Mutating a minibinder against a bacterial SCP2 domain-containing protein

The target is an SCP2 domain-containing protein from bacteria.

Target sequence: MPSSHNSKVTIEQIIKKLPSRFQPDQAGETSAIFQFKITDKFPFYFDISNQECRIHQSEHEDPNITLTMREHTFIALMSGDIDGMSAFMKGDLKAQGNVILATSLSKLFKRKAADRKKLST

Starting binder: MSRDERLEVKLIVEFLEQLIGLVERDGFSAREVYEVYEGAVRPVVERNPALAGIEAEGRAAYERARTDEEAERALRRLLRAYERRARQ

Predicted starting complex, target first:
Amino acid sequence: MPSSHNSKVTIEQIIKKLPSRFQPDQAGETSAIFQFKITDKFPFYFDISNQECRIHQSEHEDPNITLTMREHTFIALMSGDIDGMSAFMKGDLKAQGNVILATSLSKLFKRKAADRKKLST
Amino acid sequence: MSRDERLEVKLIVEFLEQLIGLVERDGFSAREVYEVYEGAVRPVVERNPALAGIEAEGRAAYERARTDEEAERALRRLLRAYERRARQ
């Protein structure tokens, strides 16, 4: 009886784990609203300030940066399967607003790329 | 320069480092990544006059560039200008 239970990671599972991946020691004085628009799912945003990250499942009225992508791109980014700057250059990720803020996301949240490369058990 | 402005310069340094890395590792041309730099950073520099002079030499070098090699040197000049300001 083969199963298709192998590990379809969902956006909901990733968002649920994001607070535990947040790195307060990398946040410094960051104070910003990072809006995500996942075009085939739902919008959510990070409110990062005072070395804390709060996640809201909605659209903010005035985000500092808006990142637009499909769910599969978001999952691949958070799993470390693709690089964020490369996705941006290829058009798989669109950025509006203070685009340079997007570079801080990779240090604000623990990476999974090394885990996938080293620990595929 | 204010603390907020210094932080923003550090973010620009990181952004440029990632772009130059794409030229070195992934086959993007210096001109392709310069267009990305320009689109992303110009609004930031325009709304923050304290940052306006930092890019001047690098942008002039890029505008004079006739080859991809010259364009890459202009990108590195930009990076060094922002790095110097980040230390001040």

The structures here were modeled rather than measured, so take every effect on binding as a prediction.

In step 1, adding L22N+V33E to the binder was predicted to make binding far weaker. In the first helix, binder Leu22 had rested against target Met85 and Met89, while binder Val33 in the second helix had grazed target Met89. The variant could not be placed reliably. Polar groups probably suited these greasy methionines poorly, and the starting design remained the current lead.

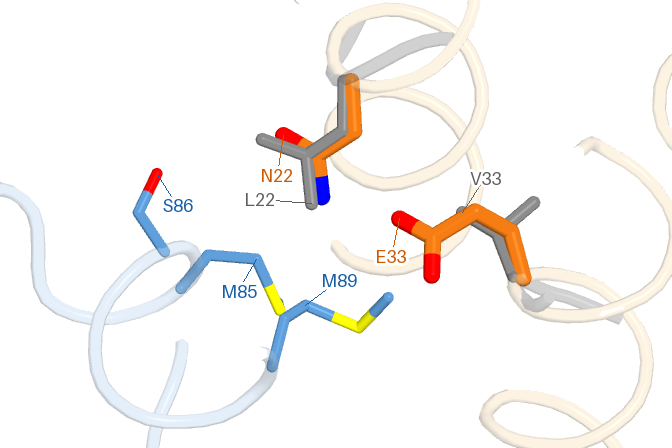
L22N+V33E laid onto the earlier pose near target Met85, Ser86 and Met89, with old side chains gray, new ones orange and target residues blue. Each close-up shows one of several predicted models, with close polar atoms joined by dashes; a bond that most other predictions lack is treated as absent in the text.

In step 2, according to the prediction, E8R+L22E+F28I made the binder much worse at holding the target, so it was dropped. Binder Glu8 had only brushed target Asn98 and Ile100, but binder Leu22 and the loop residue Phe28 had both covered target Met89. Again no trustworthy pose emerged. A charge beside methionine and a smaller loop side chain were both plausible liabilities.

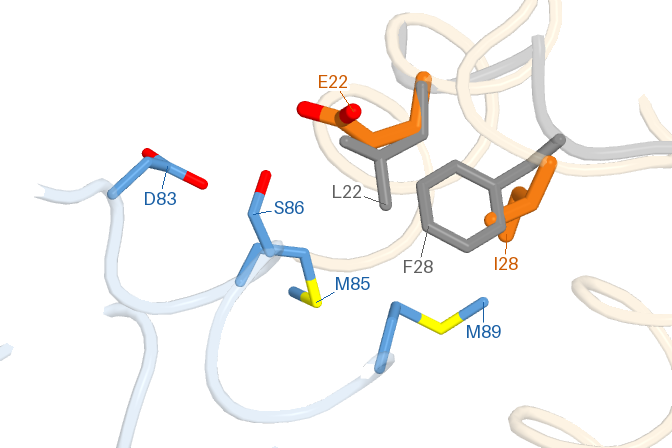
L22E+F28I laid onto the earlier pose near target Asp83, Met85, Ser86 and Met89.

When step 3 put L7R+E14L+V44T+I54T into the binder, predicted affinity rose, and this became the current lead. Binder Leu7 had made no lasting contact, whereas Arg7 formed a salt bridge with target Glu29. Binder Leu14 gave up the glutamate's salt bridge to target Lys107 and instead lay against that lysine and target Thr103. Lysine's long hydrocarbon stem can make a good partner for leucine. Binder Thr44 only skimmed target Ile100, and binder position 54 stayed off the interface. Elsewhere, binder Leu11 gained target Ser104, while binder Ile12 slipped back from target Ile100. The new contacts at 7 and 14 were the likeliest contributors, though neither was tested alone.

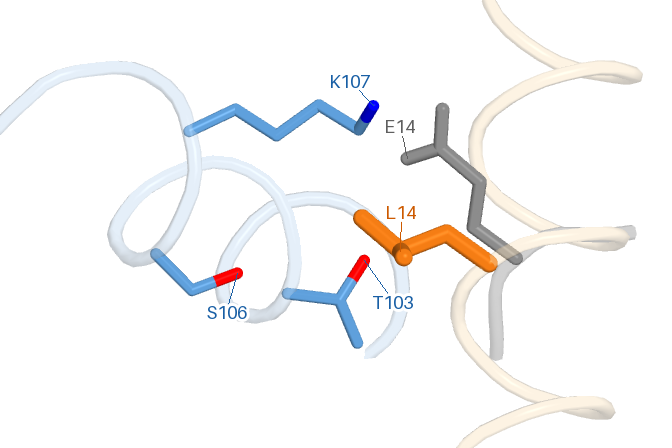
E14L beside target Thr103, Ser106 and Lys107.

With R7K+L11M+V41A+R47K present in step 4, the binder's hold was expected to loosen, and the current lead stayed. Binder Lys7 scarcely reached target Glu29, suggesting that arginine's longer reach and broad charged tip mattered. Binder Met11 kept target Leu101 but traded target Ser104 for Ile100. The second-helix changes were marginal: binder Ala41 grazed target Ile100, and binder Lys47 lost the arginine's faint touch on target Asn98.

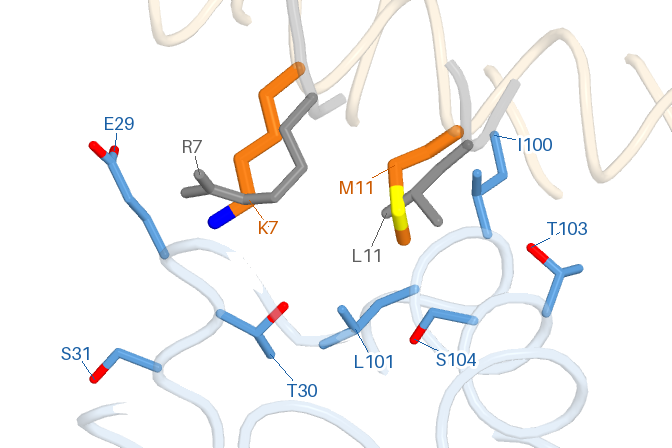
L11M+R7K with target Glu29, Ile100, Leu101, Thr103 and Ser104.

Adding E8K+Q18N+T44I in step 5 was predicted to weaken binding greatly, and none was kept. Binder Gln18 had leaned on target Met85, while binder Glu8 and Thr44 had lightly touched target Asn98 and Ile100, respectively. Asparagine is shorter than glutamine and less comfortable in a helix, which may have hurt, but without a dependable pose the cause stayed open.

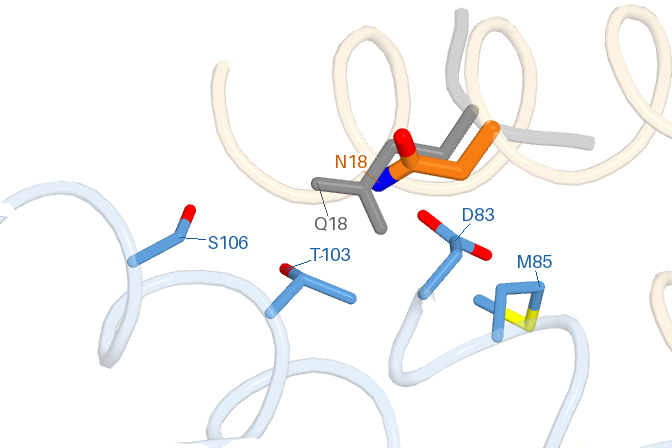
Q18N near target Asp83, Met85, Thr103 and Ser106.

According to the prediction for step 6, L11F+I12T+L14M+A40S left the binder far worse at holding the target, and it was discarded. Binder Phe11 retained target Ser104 but lost Leu101. Binder Met14 lost target Lys107 and only brushed Thr103. Binder Thr12 and Ser40 kept roughly the old contacts, with target Ile100 and Val99 respectively, but brought hydroxyls to nonpolar partners. The bridge from binder Arg7 also broke. Gains by binder Leu22 and Thr44 apparently could not offset the poorer fit along the first helix.

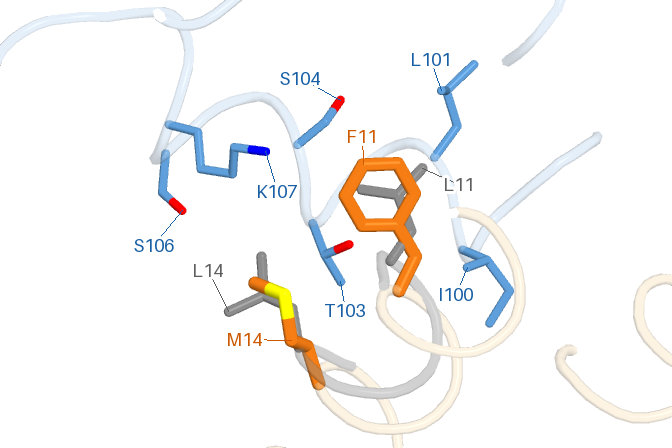
L11F+L14M with target Ile100, Leu101, Thr103, Ser104 and Lys107.

When R3A+L11A+T54S went into the binder in step 7, computed affinity fell sharply, so the current lead stood. Binder Ala3 could not replace the arginine's salt bridge to target Glu29. Binder Ala11 lost target Leu101 and Ser104 and merely grazed Ile100 and Thr103, while binder position 54 still touched nothing. Binder Ile12 regained target Ile100, but that was probably small compensation for losing a charge pair and a leucine's bulk.

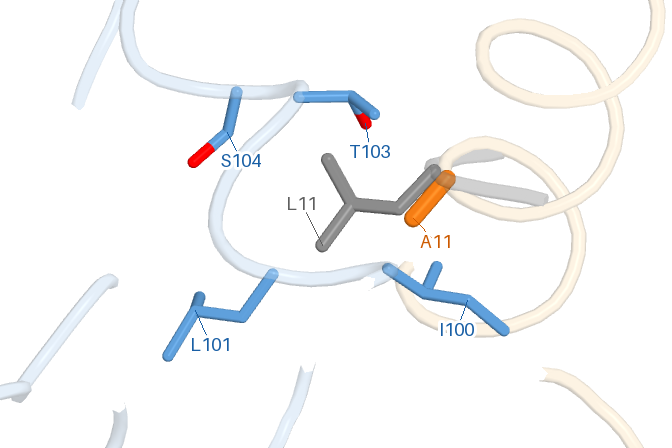
L11A with target Ile100, Leu101, Thr103 and Ser104.

With F15L+F28L present in step 8, the modeled hold loosened greatly, and the pair was rejected. The ring of binder Phe15 had spanned target Met85, Val99, Ile100 and Thr103, and leucine kept only the threonine. Binder Leu28 still met target Met89, and binder Thr44 moved onto target Ile100. That pointed toward position 15, where leucine seemed too small for a broad, mostly nonpolar surface.

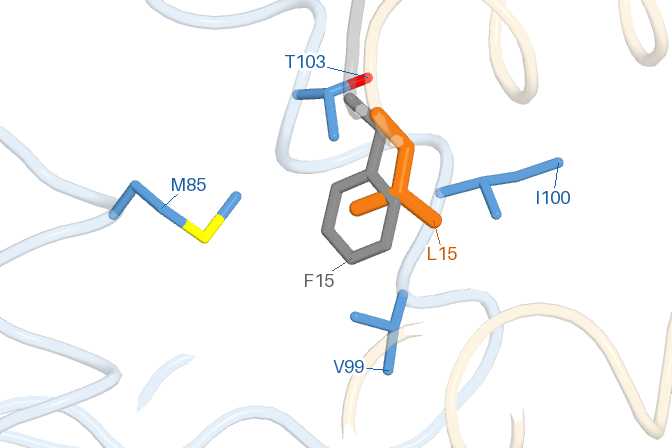
F15L with target Met85, Val99, Ile100 and Thr103.

Adding L11A+F15L in step 9 was predicted to make binding much weaker, leaving the current lead in place. Binder Leu15 again reached only target Thr103. Binder Ala11 made a backbone hydrogen bond to that threonine but gave up target Leu101 and Ser104. Binder Ile12 and Val41 settled against target Ile100, while binder Arg7 lost its bridge and Leu14 left target Thr103. Shrinking side chains on neighboring helical turns probably hollowed out the interface.

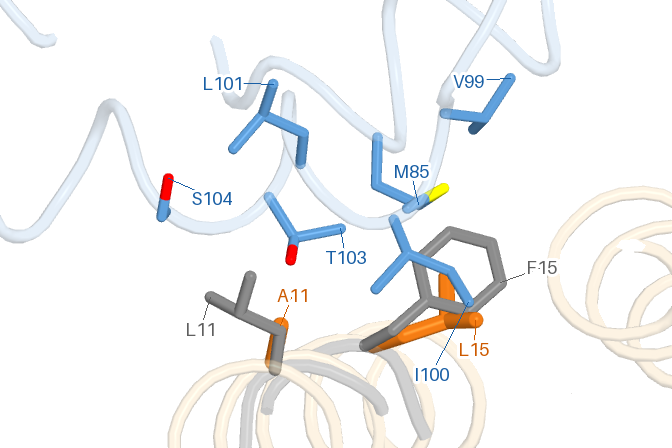
F15L+L11A with target Met85, Val99, Ile100, Leu101, Thr103 and Ser104.

In step 10, the prediction had R3A+L11F+F28K+R47M making the binder far worse at holding the target, and it was set aside. The pose shifted, moving binder Phe11 onto target Met85, Ile100 and Thr103. Binder Ala3, Lys28 and Met47 made no stable contacts, and binder Leu14 lost its partners. Both bridges to target Glu29 vanished, and binder Arg7 ended up near the like charge of target Lys107. New packing by binder Ile12 and Phe15 did not rescue what looked like a binder slipping out of register.

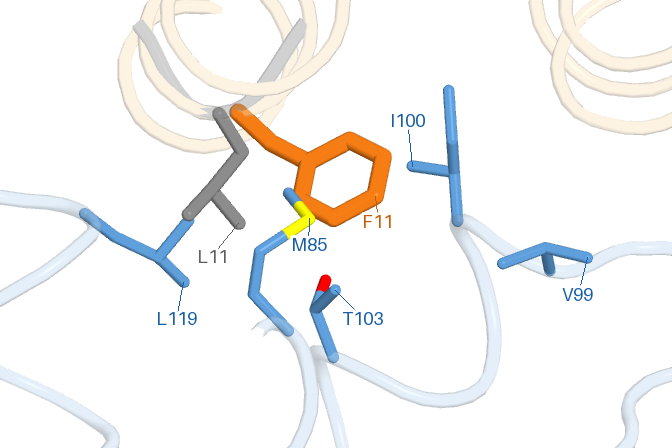
L11F, with the old binder laid onto the new pose, near target Met85, Val99, Ile100 and Thr103.

When step 11 put V33S+P43G into the binder, predicted affinity rose, and both were carried forward. Binder Ser33 brushed target Met89 just as valine had, and binder position 43 made no contact before or after. Elsewhere, binder Leu19 and Leu22 gained target Met89 and binder Val41 gained target Ile100, although binder Phe15 lost target Val99. Removing a proline may have let the second helix settle differently, but that was only an inference. Position 33 evidently tolerated a small polar residue.

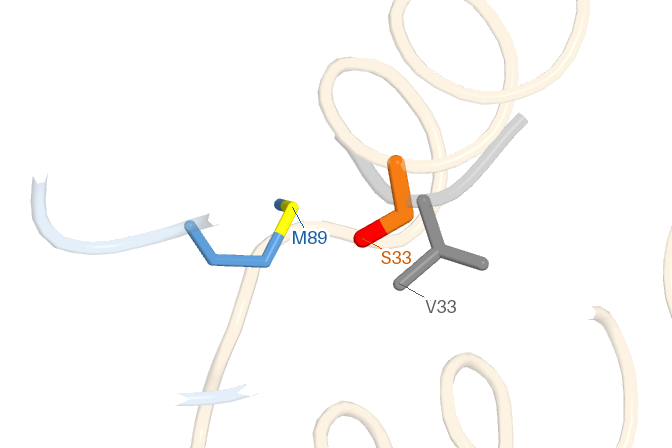
V33S beside target Met89.

With L11Y+F15L+F28L+S33V present in step 12, the hold was expected to loosen drastically, and the current lead was retained. No credible pose was found. Binder Leu11 had sat against target Leu101 and Ser104, binder Phe15 against target Met85, Ile100 and Thr103, and binder Phe28 against target Met89 and Lys90. Changing all of them probably disturbed too much at once, while binder Val33 simply restored a starting residue at the rim.

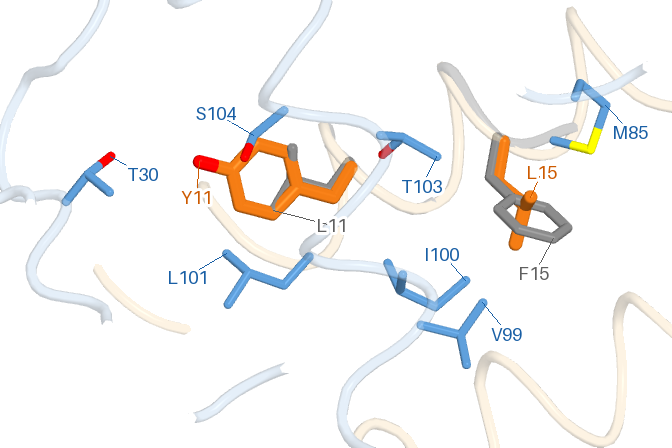
L11Y+F15L laid onto the earlier pose near target Met85, Val99, Ile100, Leu101, Thr103 and Ser104.

Adding L14K+L19F+F28M+V36I in step 13 was predicted to make binding far weaker, so these were dropped too. Binder Leu19, Phe28 and Val36 had surrounded target Met89, with the valine also meeting target Phe88, and binder Leu14 had touched target Thr103. The variant had no reliable placement. Larger residues at 19 and 36 may have crowded the methionine, and binder Lys14 may have been repelled by target Lys107.

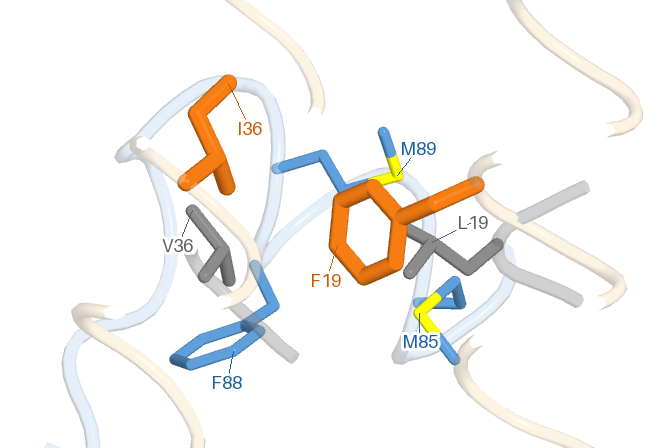
V36I+L19F with target Met85, Phe88 and Met89.

According to the prediction for step 14, V13I+G39A+L78A made the binder better at holding the target, and it became the current lead. These binder positions, in the first, second and fourth helices, had no lasting target contact before or after, so contacts did not explain the gain. Alanine favors helices more than glycine does, which could have steadied the second helix.

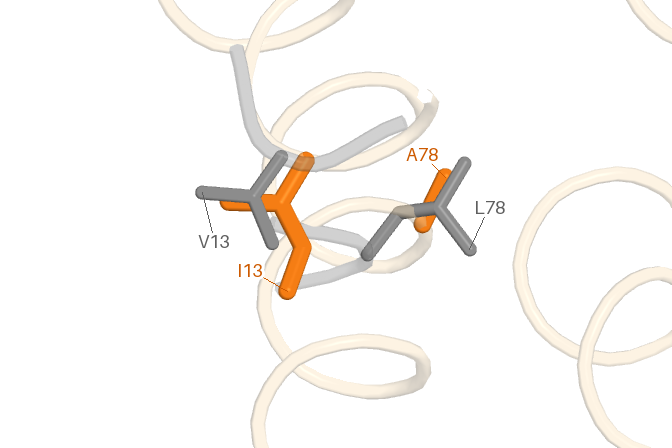
V13I+L78A, with no target residue close enough to be drawn.

When L11Y+F15L went into the binder in step 15, modeled affinity fell steeply, and the pair was not kept. Binder Tyr11 preserved target Leu101 and Ser104 and added Ile100. Binder Leu15 kept target Met85, Ile100 and Thr103 but missed Phe88 and Val99, which the phenylalanine had reached in the current lead. Binder Arg7 also lost target Glu29, binder Leu19 lost target Met89, and binder Phe28 lost target Lys90. A ring at 11 apparently could not stand in for the one at 15.

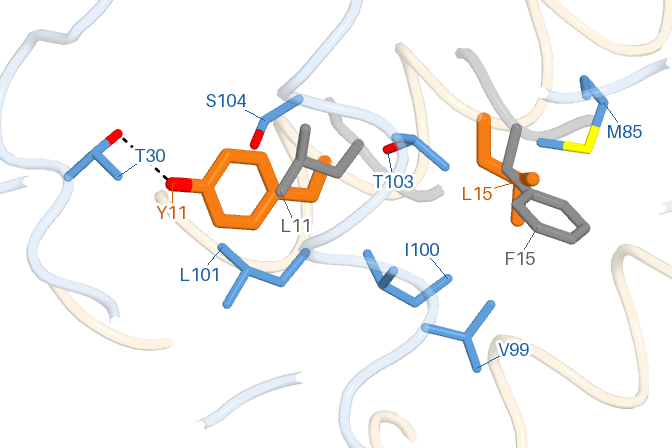
F15L+L11Y with target Met85, Val99, Ile100, Leu101, Thr103 and Ser104.

With R7Y+L11T+I12F+L14H present in step 16, the predicted hold loosened greatly, and the current lead stayed. The variant could not be positioned with confidence. It removed the charge that binder Arg7 offered target Glu29, made binder positions 11 and 14 more polar, and placed a bulky ring where binder Ile12 had met target Ile100. Any of these could have contributed.

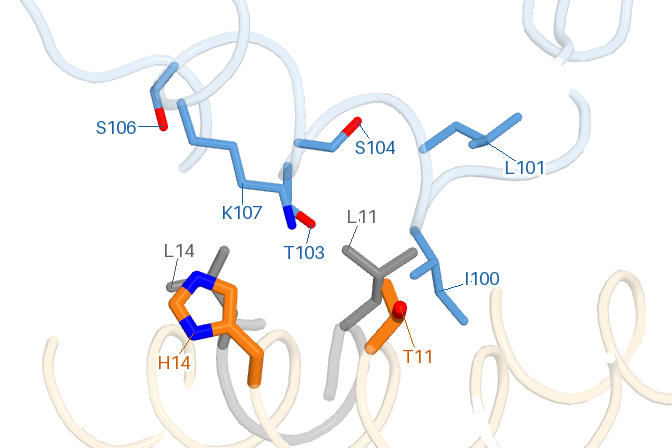
L11T+L14H laid onto the earlier pose near target Leu101, Thr103, Ser104 and Lys107.

Adding L19Q+R47L in step 17 was predicted to weaken binding severely, and it was rejected. Binder Leu19 had lain against target Met89, whereas glutamine met target Met85 instead. Binder Leu47 lost the arginine's slight touch on target Asn98, and binder Ala40 gained target Ile100. An amide among the methionines seemed the likelier problem, though it was not isolated.

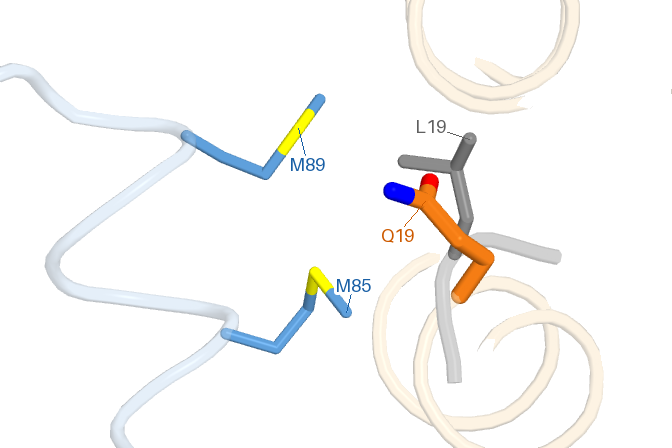
L19Q with target Met85 and Met89.

The best design overall came from step 14. It carried L7R+V13I+E14L+V33S+G39A+P43G+V44T+I54T+L78A and was predicted to bind far better than the start, with a confidently modeled interface.

Final binder: MSRDERREVKLIILFLEQLIGLVERDGFSARESYEVYEAAVRGTVERNPALAGTEAEGRAAYERARTDEEAERALRRALRAYERRARQ

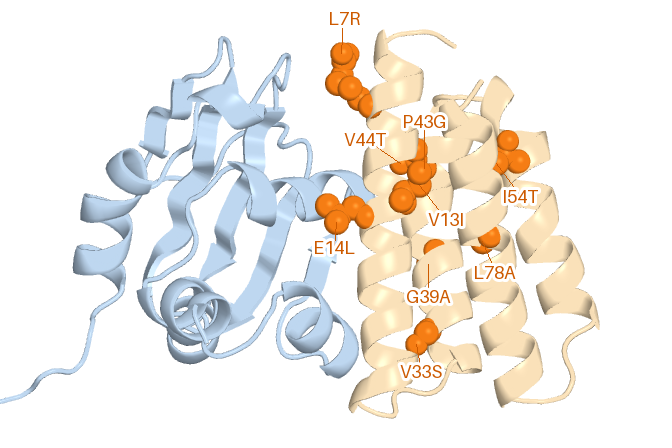
The whole final complex, with the target pale blue, the binder pale orange and side chains that differ from the start as orange spheres.

For this target, the predictions favored a closely fitted nonpolar face, carried mainly by the binder's first helix. Binder Phe15 spread its ring across target Met85, Phe88, Val99, Ile100 and Thr103. Beside it, leucine was favored at binder position 11, against target Leu101 and Ser104, and at 14, against target Thr103 and Lys107. Binder Leu19, Leu22, Phe28 and Val36 enclosed target Met89, and binder Gln18 lay against target Met85. Binder Ile12, Ala40 and Val41 supplied compact nonpolar cover for target Val99 and Ile100. At the edge, arginines at binder positions 3 and 7 paired with target Glu29.

The predictions argued against shrinking binder Phe15, resizing binder Leu11, giving up either arginine, or putting polar residues at binder positions 19, 22 and 28. Changes away from the interface were worth exploring. Since every step combined mutations, these preferences were patterns across variants rather than isolated effects.